The target was a DUF6438 domain-containing protein from Elizabethkingia, possibly a single domain of the full protein, and the binder was a nanobody of 114 residues.

Target sequence: MDKISISKNPCFGFCPTYTIDILKNGKIYLNAKDHVKNNLKGNYTSELTAEGKKTLASLNLTGLKEKYGERNISDLPSTDVEISFTGGTVQKTNDYGNHGTKELEKLYAFIDSLIENQKWEKVND

Starting binder: QVQLVESGGGLVQAGGSLRLSCAASGSTFSKENMGWYRQAPGKQRELVAAINDDGNTKYADSVKGRFTLSRDNAKNTVYLQMNSLKPEDTAVYYCNVQDRAGYWGQGTQVTVSS

Co-folded model of the target and the binder:
């Protein structure tokens, strides 16, 4: 796995809106748009801890469908997950309702923890 | 591991009031954005109201001025005060953690008779 990119999409209510990229080398890039915890807004960088690398490696994110969720429910949060694998394969998933698989739910909990707990360095324009 | 239990539904005449409760378990409740959804027979489940961790609220146009959403972080509970109820408010009401993959509880039935 060379890169994972996660985009939290806007919703009617107070859904956090951001894109976070995690690279194989442990670098993290965050573009925080709206409703992100700790008043994060704009572009930030950070680095995964050794514990964070272990947690991410413990997830099985292979074989995801292109789409999950009950599209007949209005105004649910949604997430786009893009995984770039070694060798050039790219897996793209839209998870409407953030309930696609148990492994995706674990991924989201991990990302929430990163947002809350990482040391973020602001990137100026 | 968030568990959500809705309560407070019932039968009420048009123009009446009900107060729904959503009790949540979990150490992060005070940091969560919460939403109330409803599903009428034969209709899609829809968002009714949302409240953020600071207590700011948003409402669907159909309920503005009639419904009030509040939270009590000491009790890990959100409340939906529903006033001036109309027959079209008849539905099962569900609460949900808005920014996460959530489990839907069983909901609470609200029936408004004309």
């Amino acid at each position: 796995m060379d890169k994972i990119s996660i985009s939290k999409n806007p919703c009617f209510g107070f859904c956090p809106t951001y894109t976070i990229d995690i690279l194989k080398n442990g670098k993290i890039y965050l573009n925080a748009k709206d409703h992100v915890k700790n008043n994060l807004k704009g572009n930030y960088t950070s680095e995964l801890t050794a514990e964070g690398k272990k947690t991410l490696a413990s997830l099985n994110l292979t074989g995801l469908k292109e789409k999950y969720g009950e599209r007949n429910i209005s105004d649910l949060p949604s997430t786009d997950v893009e995984i770039s694998f070694t060798g050039g394969t790219v897996q793209k998933t839209n998870d409407y309702g953030n309930h696609g698989t148990k492994e995706l739910e674990k991924l989201y909990a991990f990302i929430d923890s990163l947002i809350e707990n990482q040391k973020w360095e602001k990137v100026n324009d | 591991q968030v568990q959500l239990v809705e309560s407070g539904g019932g039968l009420v005449q048009a123009g009446g009031s009900l107060r729904l409760s959503c009790a949540a378990s979990g150490s992060t409740f005070s940091k969560e954005n919460m939403g109330w959804y409803r599903q009428a027979p034969g209709k899609q489940r829809e968002l009714v109201a949302a409240i953020n961790d600071d207590g700011n609220t948003k409402y669907a146009d159909s309920v503005k001025g009639r419904f009030t959403l509040s939270r009590d972080n000491a009790k890990n509970t959100v409340y939906l005060q529903m006033n001036s109820l109309k027959p079209e408010d008849t539905a099962v009401y569900y609460c949900n953690v808005q920014d996460r993959a959530g489990y839907w509880g069983q909901g609470t039935q609200v029936t408004v008779s004309s």

The site consisted mostly of target loops, including C11 to P16 and N72 to P77, flanked by helical residues. The binder's CDRs converged on target F14, while its framework lay against the second of these loops. Every structure and binding outcome here was computed, and none was measured. Numbering is sequential along each chain, not by an antibody scheme. Edited residues are always the binder's, and the residues they touch are the target's.

Round 1 applied E32->L, N52->S and A101->G to the starting design. E32 in CDR1 had grazed K37, N52 in CDR2 had rested on F14, and A101 in CDR3 had brushed G97. The edits rendered the binder more potent in predicted binding, and all were carried forward. L32 and S52 kept the old contacts, and G101 lightly met P77 and G97 to H99. Binder D53 and D99 gained salt bridges to target K37, and binder L47 a backbone hydrogen bond to target S74. Removing the acid at 32 may have freed K37 for other partners, although no edit was isolated.

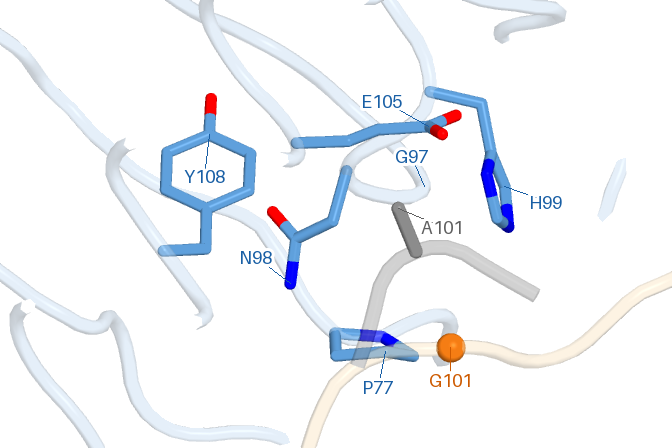
A101->G near target P77, G97, N98 and H99, with the old side chain in gray, the new one in orange and target residues in blue. These views use one predicted model apiece and draw its polar contacts as dashes; some don't hold up in repeat predictions, and the text doesn't count them.

Round 2 tried K31->R and R100->T. K31 in CDR1 had a backbone hydrogen bond to K37. R100 in CDR3 had a backbone hydrogen bond to N98, lay against Y108 and formed a salt bridge with D112. Given these edits, the binder was expected to bind better, and both were kept. R31 added a hydrogen bond to N38 and a salt bridge to E116, plausibly through arginine's longer reach. T100 nestled against N98 and Y108 and hydrogen-bonded to D112.

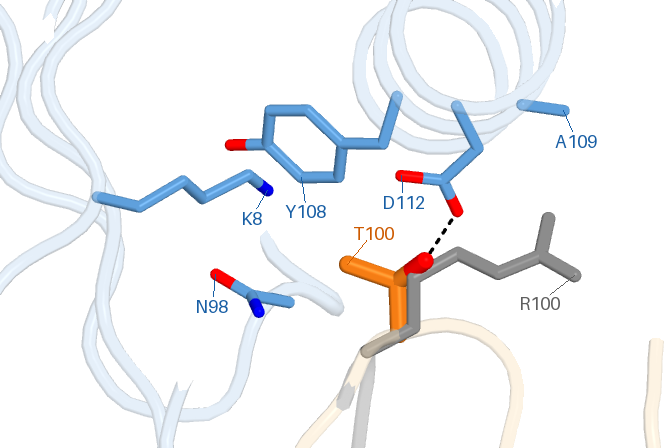
R100->T near target N98, Y108 and D112.

Round 3 combined N56->D, where CDR2 touched F14, with T100->Y, replacing that partner of N98, Y108 and D112. In predicted binding, the pair made the binder far inferior to the running best and was dropped. D56 stayed on F14, but Y100 held only a backbone hydrogen bond to N98. Binder Y37 and W104 left target I73, and binder G102 lost its bond to target H99, suggesting that the interface had shifted.

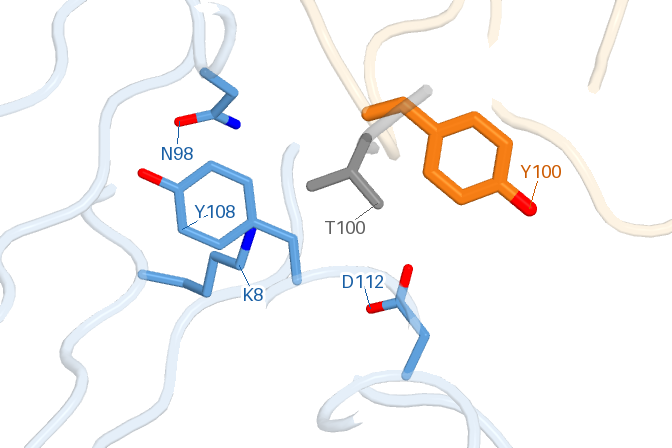
T100->Y near target N98, Y108 and D112.

Round 4 paired D53->S with N56->D in CDR2, where D53 had bridged to K37 and N56 had touched F14. Under these edits, modelled binding was essentially unaffected, and the running best stood. S53 had no lasting contact, while D56 remained on F14. The salt bridge thus seemed dispensable, perhaps because binder D99 also paired with K37.

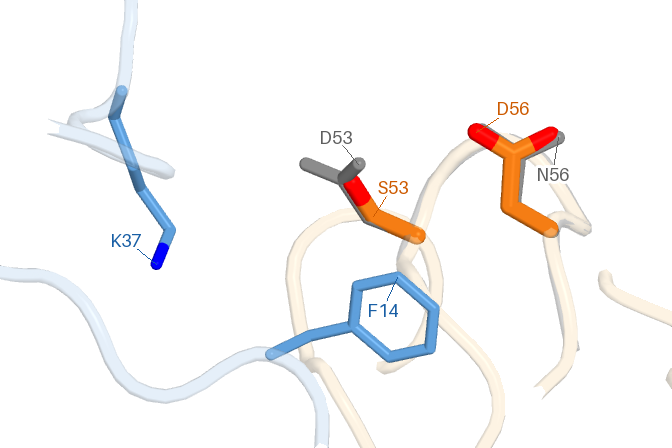
N56->D and D53->S near target F14 and K37.

Round 5 introduced R31->Q, Q98->E and T100->M. R31 had engaged K37, N38 and E116, and T100 had bonded to D112. Q98 in CDR3 had lain against G13 and C15, bonding to the F14 backbone. On this prediction, the edits would make binding much weaker, so they were discarded. Q31 only grazed K37, E98 lost C15, and M100 had just a backbone bond to H99. Binder D99 also lost target K37. The cost probably reflected several missing polar contacts.

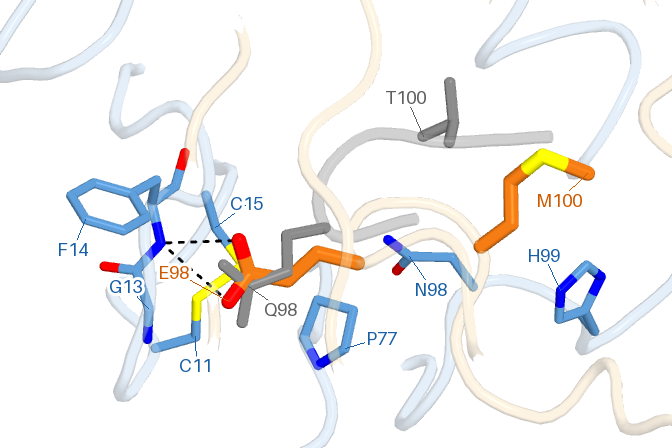
Q98->E and T100->M near target G13, F14, C15 and H99.

Round 6 tested R31->K, at the contact with K37, N38 and E116, together with L32->Y, where leucine had skimmed K37. They rendered the binder less potent in the model and were not kept. K31 retained only the backbone bond to K37, and Y32 found no stable partner. Positive charge alone apparently could not replace arginine's branched, hydrogen-bonding tip, though the tyrosine may have shared the blame.

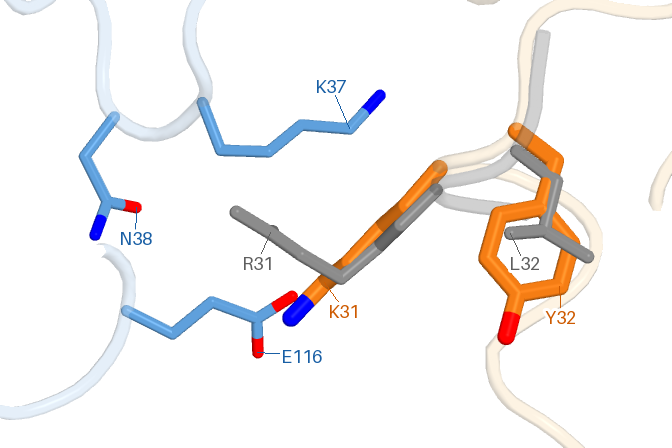
R31->K and L32->Y near target K37, N38 and E116.

Round 7 made R31->P, N33->D and I51->D. R31 had held K37 and E116, N33 in CDR1 had lain on F14 and bonded to its backbone, and I51 in CDR2 had grazed F14. With these edits, the binder was expected to bind far worse, and the running best remained. No reliable bound structure emerged. Proline restricts the backbone, and aspartate cannot donate a hydrogen bond as asparagine does, so several causes were plausible.

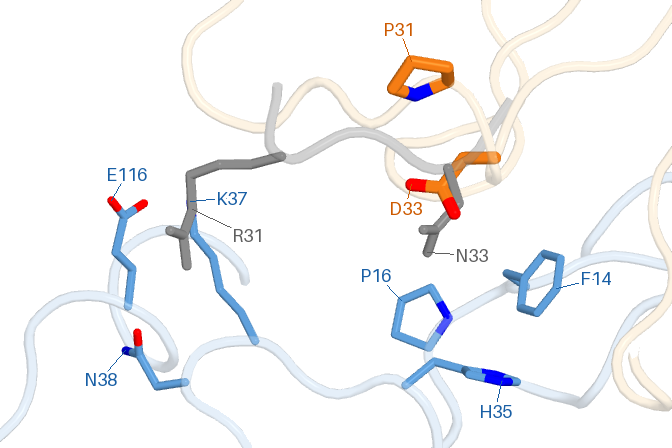
N33->D and R31->P near target F14, K37, N38 and E116.

Round 8 brought together M34->I, G55->S, N56->D and T100->Y. M34 in CDR1 and G55 in CDR2 had no persistent target contact, N56 had touched F14, and T100 had met N98, Y108 and D112. In predicted binding, the set made the binder superior to the running best, and all four edits were adopted. D56 stayed on F14, Y100 made a backbone bond to N98, and binder G101 gained one to target H99. I34 and S55 touched nothing steadily, yet they alone separated this design from that of round 3. One or both may have reshaped the loops from within, but the contacts did not explain the reversal.

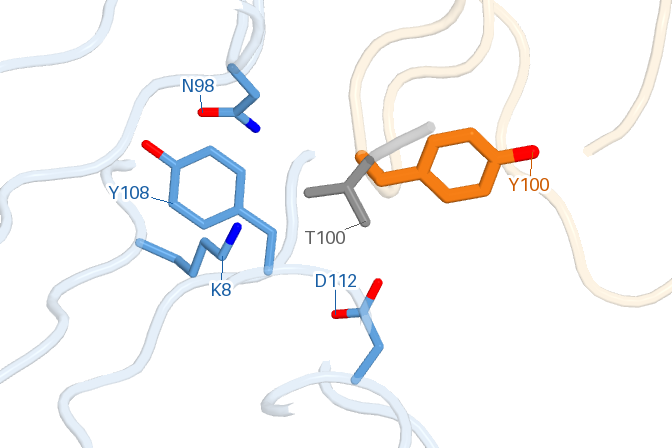
T100->Y near target K8, N98, Y108 and D112.

Round 9 tried A50->W, D56->L, D99->W and Y100->N. A50 and D56 in CDR2 had flanked F14, while in CDR3 D99 had bridged to K37 and Y100 had bonded to N98. Under these edits, computed binding was far worse, and they were set aside. The model could not place the binder with confidence. The tryptophans may have crowded the interface, and W99 also removed a charged partner for K37.

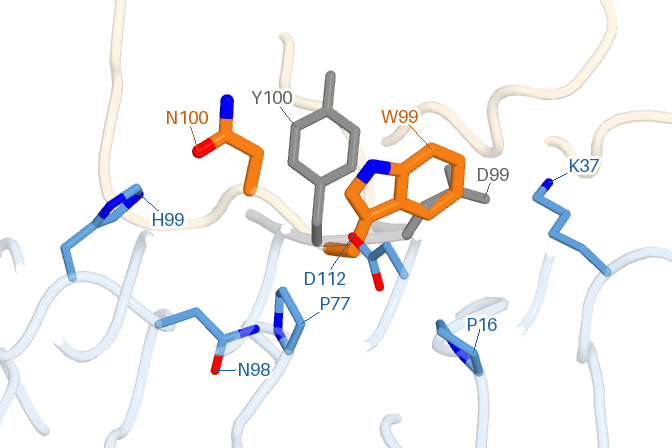
D99->W and Y100->N near target P16, K37 and N98, with the variant laid onto the earlier design's pose.

Round 10 combined the reversions L32->E and S52->N with Y100->K. The old residues had met K37, F14 and N98, respectively. On this prediction, binding would be much weaker, and nothing was retained. K100 formed a salt bridge with D112 and N52 stayed on F14, but E32 made no steady contact. Binder Y37, L47 and D99 lost contacts with target I73, S74 and K37, respectively. The new bridge and gains elsewhere apparently did not compensate.

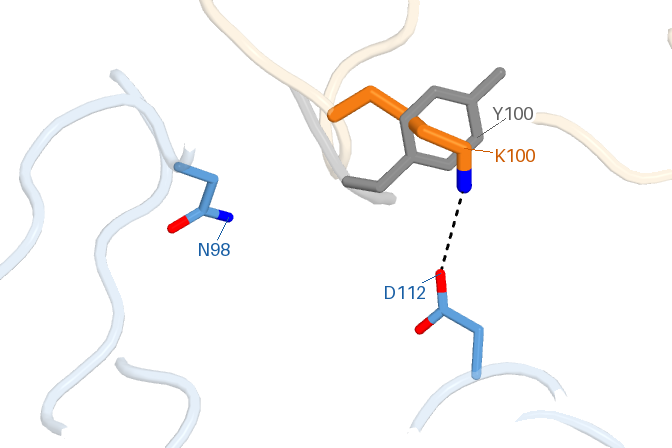
Y100->K near target N98 and D112.

Round 11 paired A50->P, beside F14, with Y100->F, at the backbone bond to N98. The pair rendered the binder less potent by prediction and was dropped. F100 preserved the bond, and P50 spread across F12, G13 and F14, while binder K58 lost its packing against target G13. Proline may have strained its strand, or the tyrosine hydroxyl may have mattered in a way the contacts did not show.

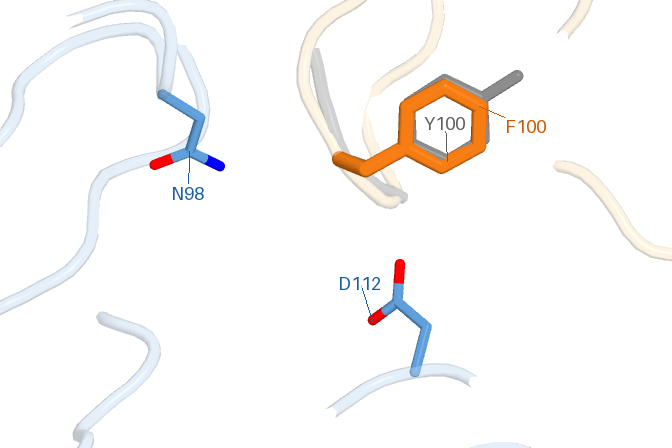
Y100->F near target N98 and D112.

Round 12 tested Y59->W and Y100->A. Y59 in CDR2 had brushed F12, and Y100 had bonded to N98. Given these edits, the binder would likely bind far worse, according to the model, so neither was kept. W59 still only brushed F12, while A100 lost the bond and merely skimmed K8, N98, Y108 and D112. Alanine was perhaps too small to hold CDR3 in position.

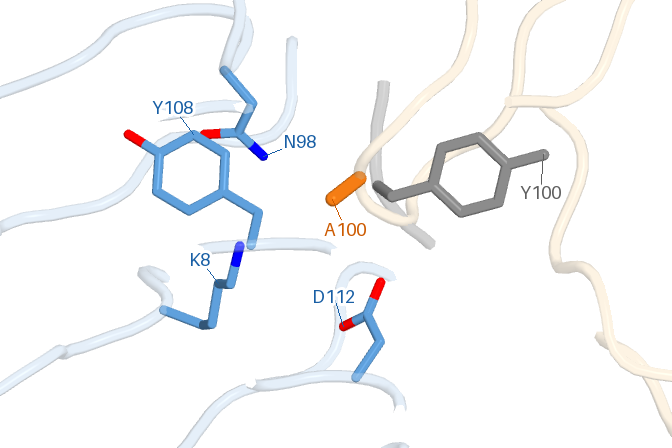
Y100->A near target K8, N98, Y108 and D112.

Round 13 made S52->Y, T57->N and Q98->Y. S52 had rested on F14, T57 in CDR2 had grazed it, and Q98 had bonded to its backbone while touching G13 and C15. In expected binding, the edits left the binder far inferior to the running best, and they were discarded. No trustworthy complex was obtained. The space around F14 was possibly too tight for the added aromatic rings.

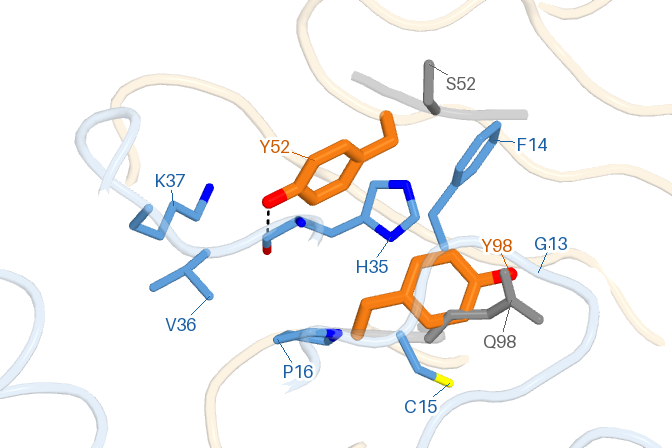
Q98->Y and S52->Y near target G13, F14 and C15.

Round 14 applied R31->T, K58->L, Q98->N and Y103->S. R31 had held K37 and E116, and Q98 had touched G13 to C15. K58 in CDR2 had lain along F12 to F14, bonding to the G13 backbone. Y103 in CDR3 had rested on H99 and hydrogen-bonded to K102 and E105. Under these edits, predicted binding was far worse, and the running best stood. T31 lost its partners, L58 lost the G13 bond, N98 on the binder kept only the F14 bond, and S103 just grazed H99. These shorter side chains probably lacked the reach.

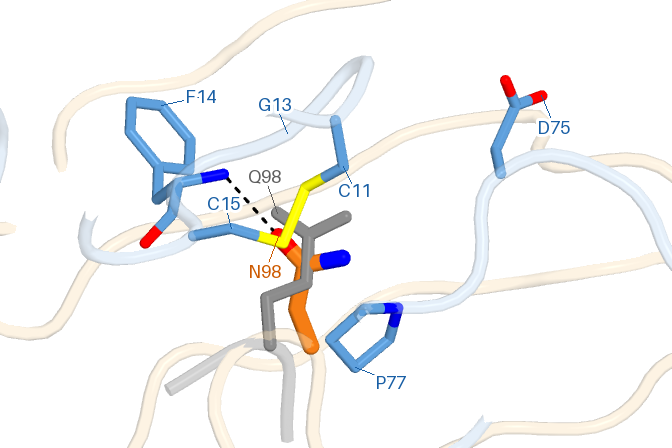
Q98->N near target G13, F14 and C15.

Round 15 tried N33->M and Y103->R. N33 had bonded to the F14 backbone, and Y103 had engaged H99, K102 and E105. On this prediction, the pair would make binding much weaker, and it was not adopted. M33 touched F14 without the hydrogen bond. R103 stayed on H99 and bridged to E105 but lost K102, whose positive charge may have repelled it. Binder Y100 also lost its bond to target N98.

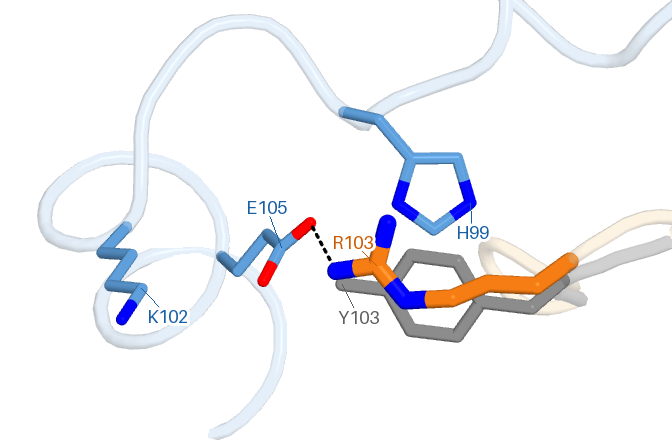
Y103->R near target H99, K102 and E105.

Round 16 combined S52->L, Y100->H, G101->Y and Y103->H. S52 had touched F14, Y100 and G101 had backbone bonds to N98 and H99, and Y103 had reached K102 and E105. The edits rendered the binder far less potent in the model and were dropped. L52 stayed on F14, H100 bonded to D112, and Y101 pressed against N98, H99 and Y108. Both old backbone bonds disappeared, however, and H103 met only H99. Bulk in place of glycine may have displaced CDR3.

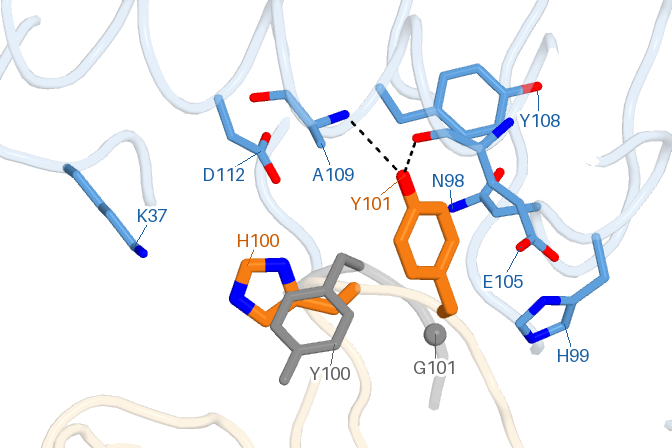
G101->Y and Y100->H near target N98, H99, Y108 and D112.

Round 17 introduced D53->P, K58->F, G102->P and Y103->K. D53 had bridged to K37, K58 had bonded to G13, G102 in CDR3 had a backbone bond to H99, and Y103 had held K102 and E105. So edited, the binder was predicted to bind far worse, and the running best remained. P102 kept its bond and added packing with L76, P77 and G97, while F58 still covered F12 to F14. The other polar contacts named above were lost, suggesting that nonpolar packing could not replace them.

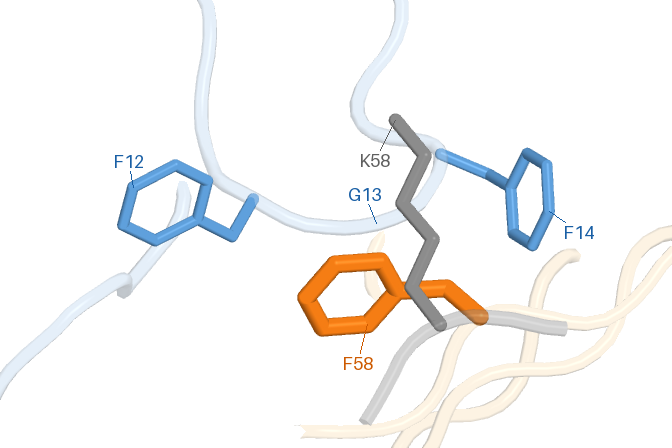
K58->F near target F12, G13 and F14.

Round 18 made I51->V, D53->E, D56->V and K58->G, all in CDR2. I51 and D56 had touched F14, D53 had bridged to K37, and K58 had spanned F12 to F14. In computed binding, the set made the binder far inferior to the running best and was discarded. V51, E53 and V56 preserved the old contacts, but G58 only grazed F14. Losing lysine's packing and its bond to G13 was the likeliest cause, though this edit was not isolated.

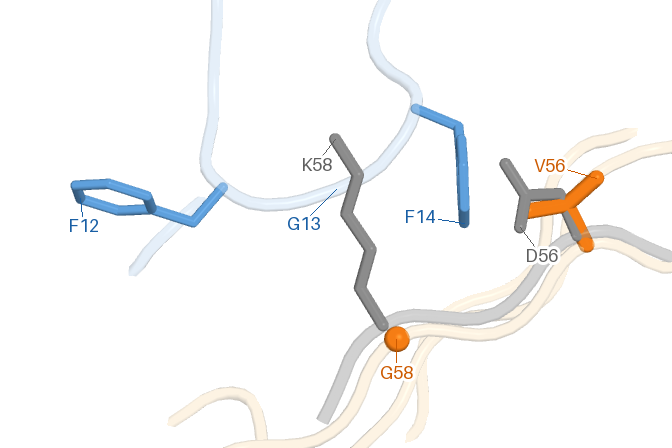
K58->G and D56->V near target F12, G13 and F14.

The best design overall came from round 8. It carried K31->R, E32->L, M34->I, N52->S, G55->S, N56->D, R100->Y and A101->G, and was predicted to bind far better than the start, with a confidently modelled interface.

Final binder: QVQLVESGGGLVQAGGSLRLSCAASGSTFSRLNIGWYRQAPGKQRELVAAISDDSDTKYADSVKGRFTLSRDNAKNTVYLQMNSLKPEDTAVYYCNVQDYGGYWGQGTQVTVSS

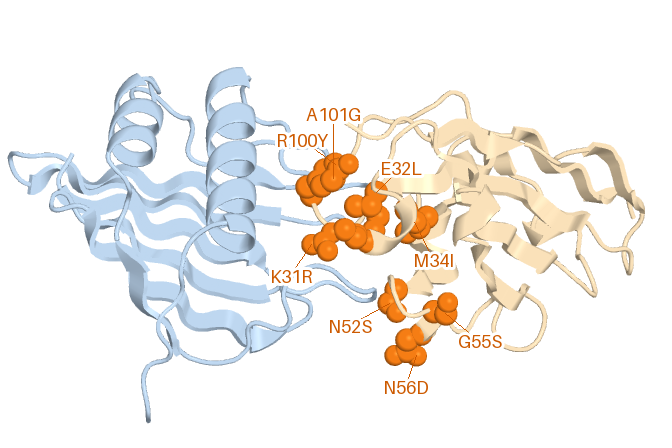
The final complex, with the target in pale blue, the binder in pale orange and side chains that differ from the start as orange spheres.

Because edits came in groups, the preferences at single positions remained inferences. Around target F14, the predictions favored small binder residues at 50 and 52, with N33, K58 and Q98 combining packing with hydrogen bonds to the target's backbone. They favored arginine at binder 31 to reach target E116, and an acid near target K37, supplied by binder D99 and the apparently dispensable D53.

In CDR3, they favored glycines at 101 and 102 for backbone bonds to target H99, and tyrosine at 103 to span target H99, K102 and E105. Tyrosine at 100 was favored only in the company of binder I34 and S55. The binder's framework residues Y37, Q44, R45, L47 and W104, never edited, supplied a largely nonpolar surface and backbone bonds along target N72 to L76.

The predictions disfavored designs that put bulky rings or prolines near the site, restored the acid at binder 32, or traded hydrogen-bonding side chains for nonpolar ones, even when a new salt bridge or extra packing appeared in return.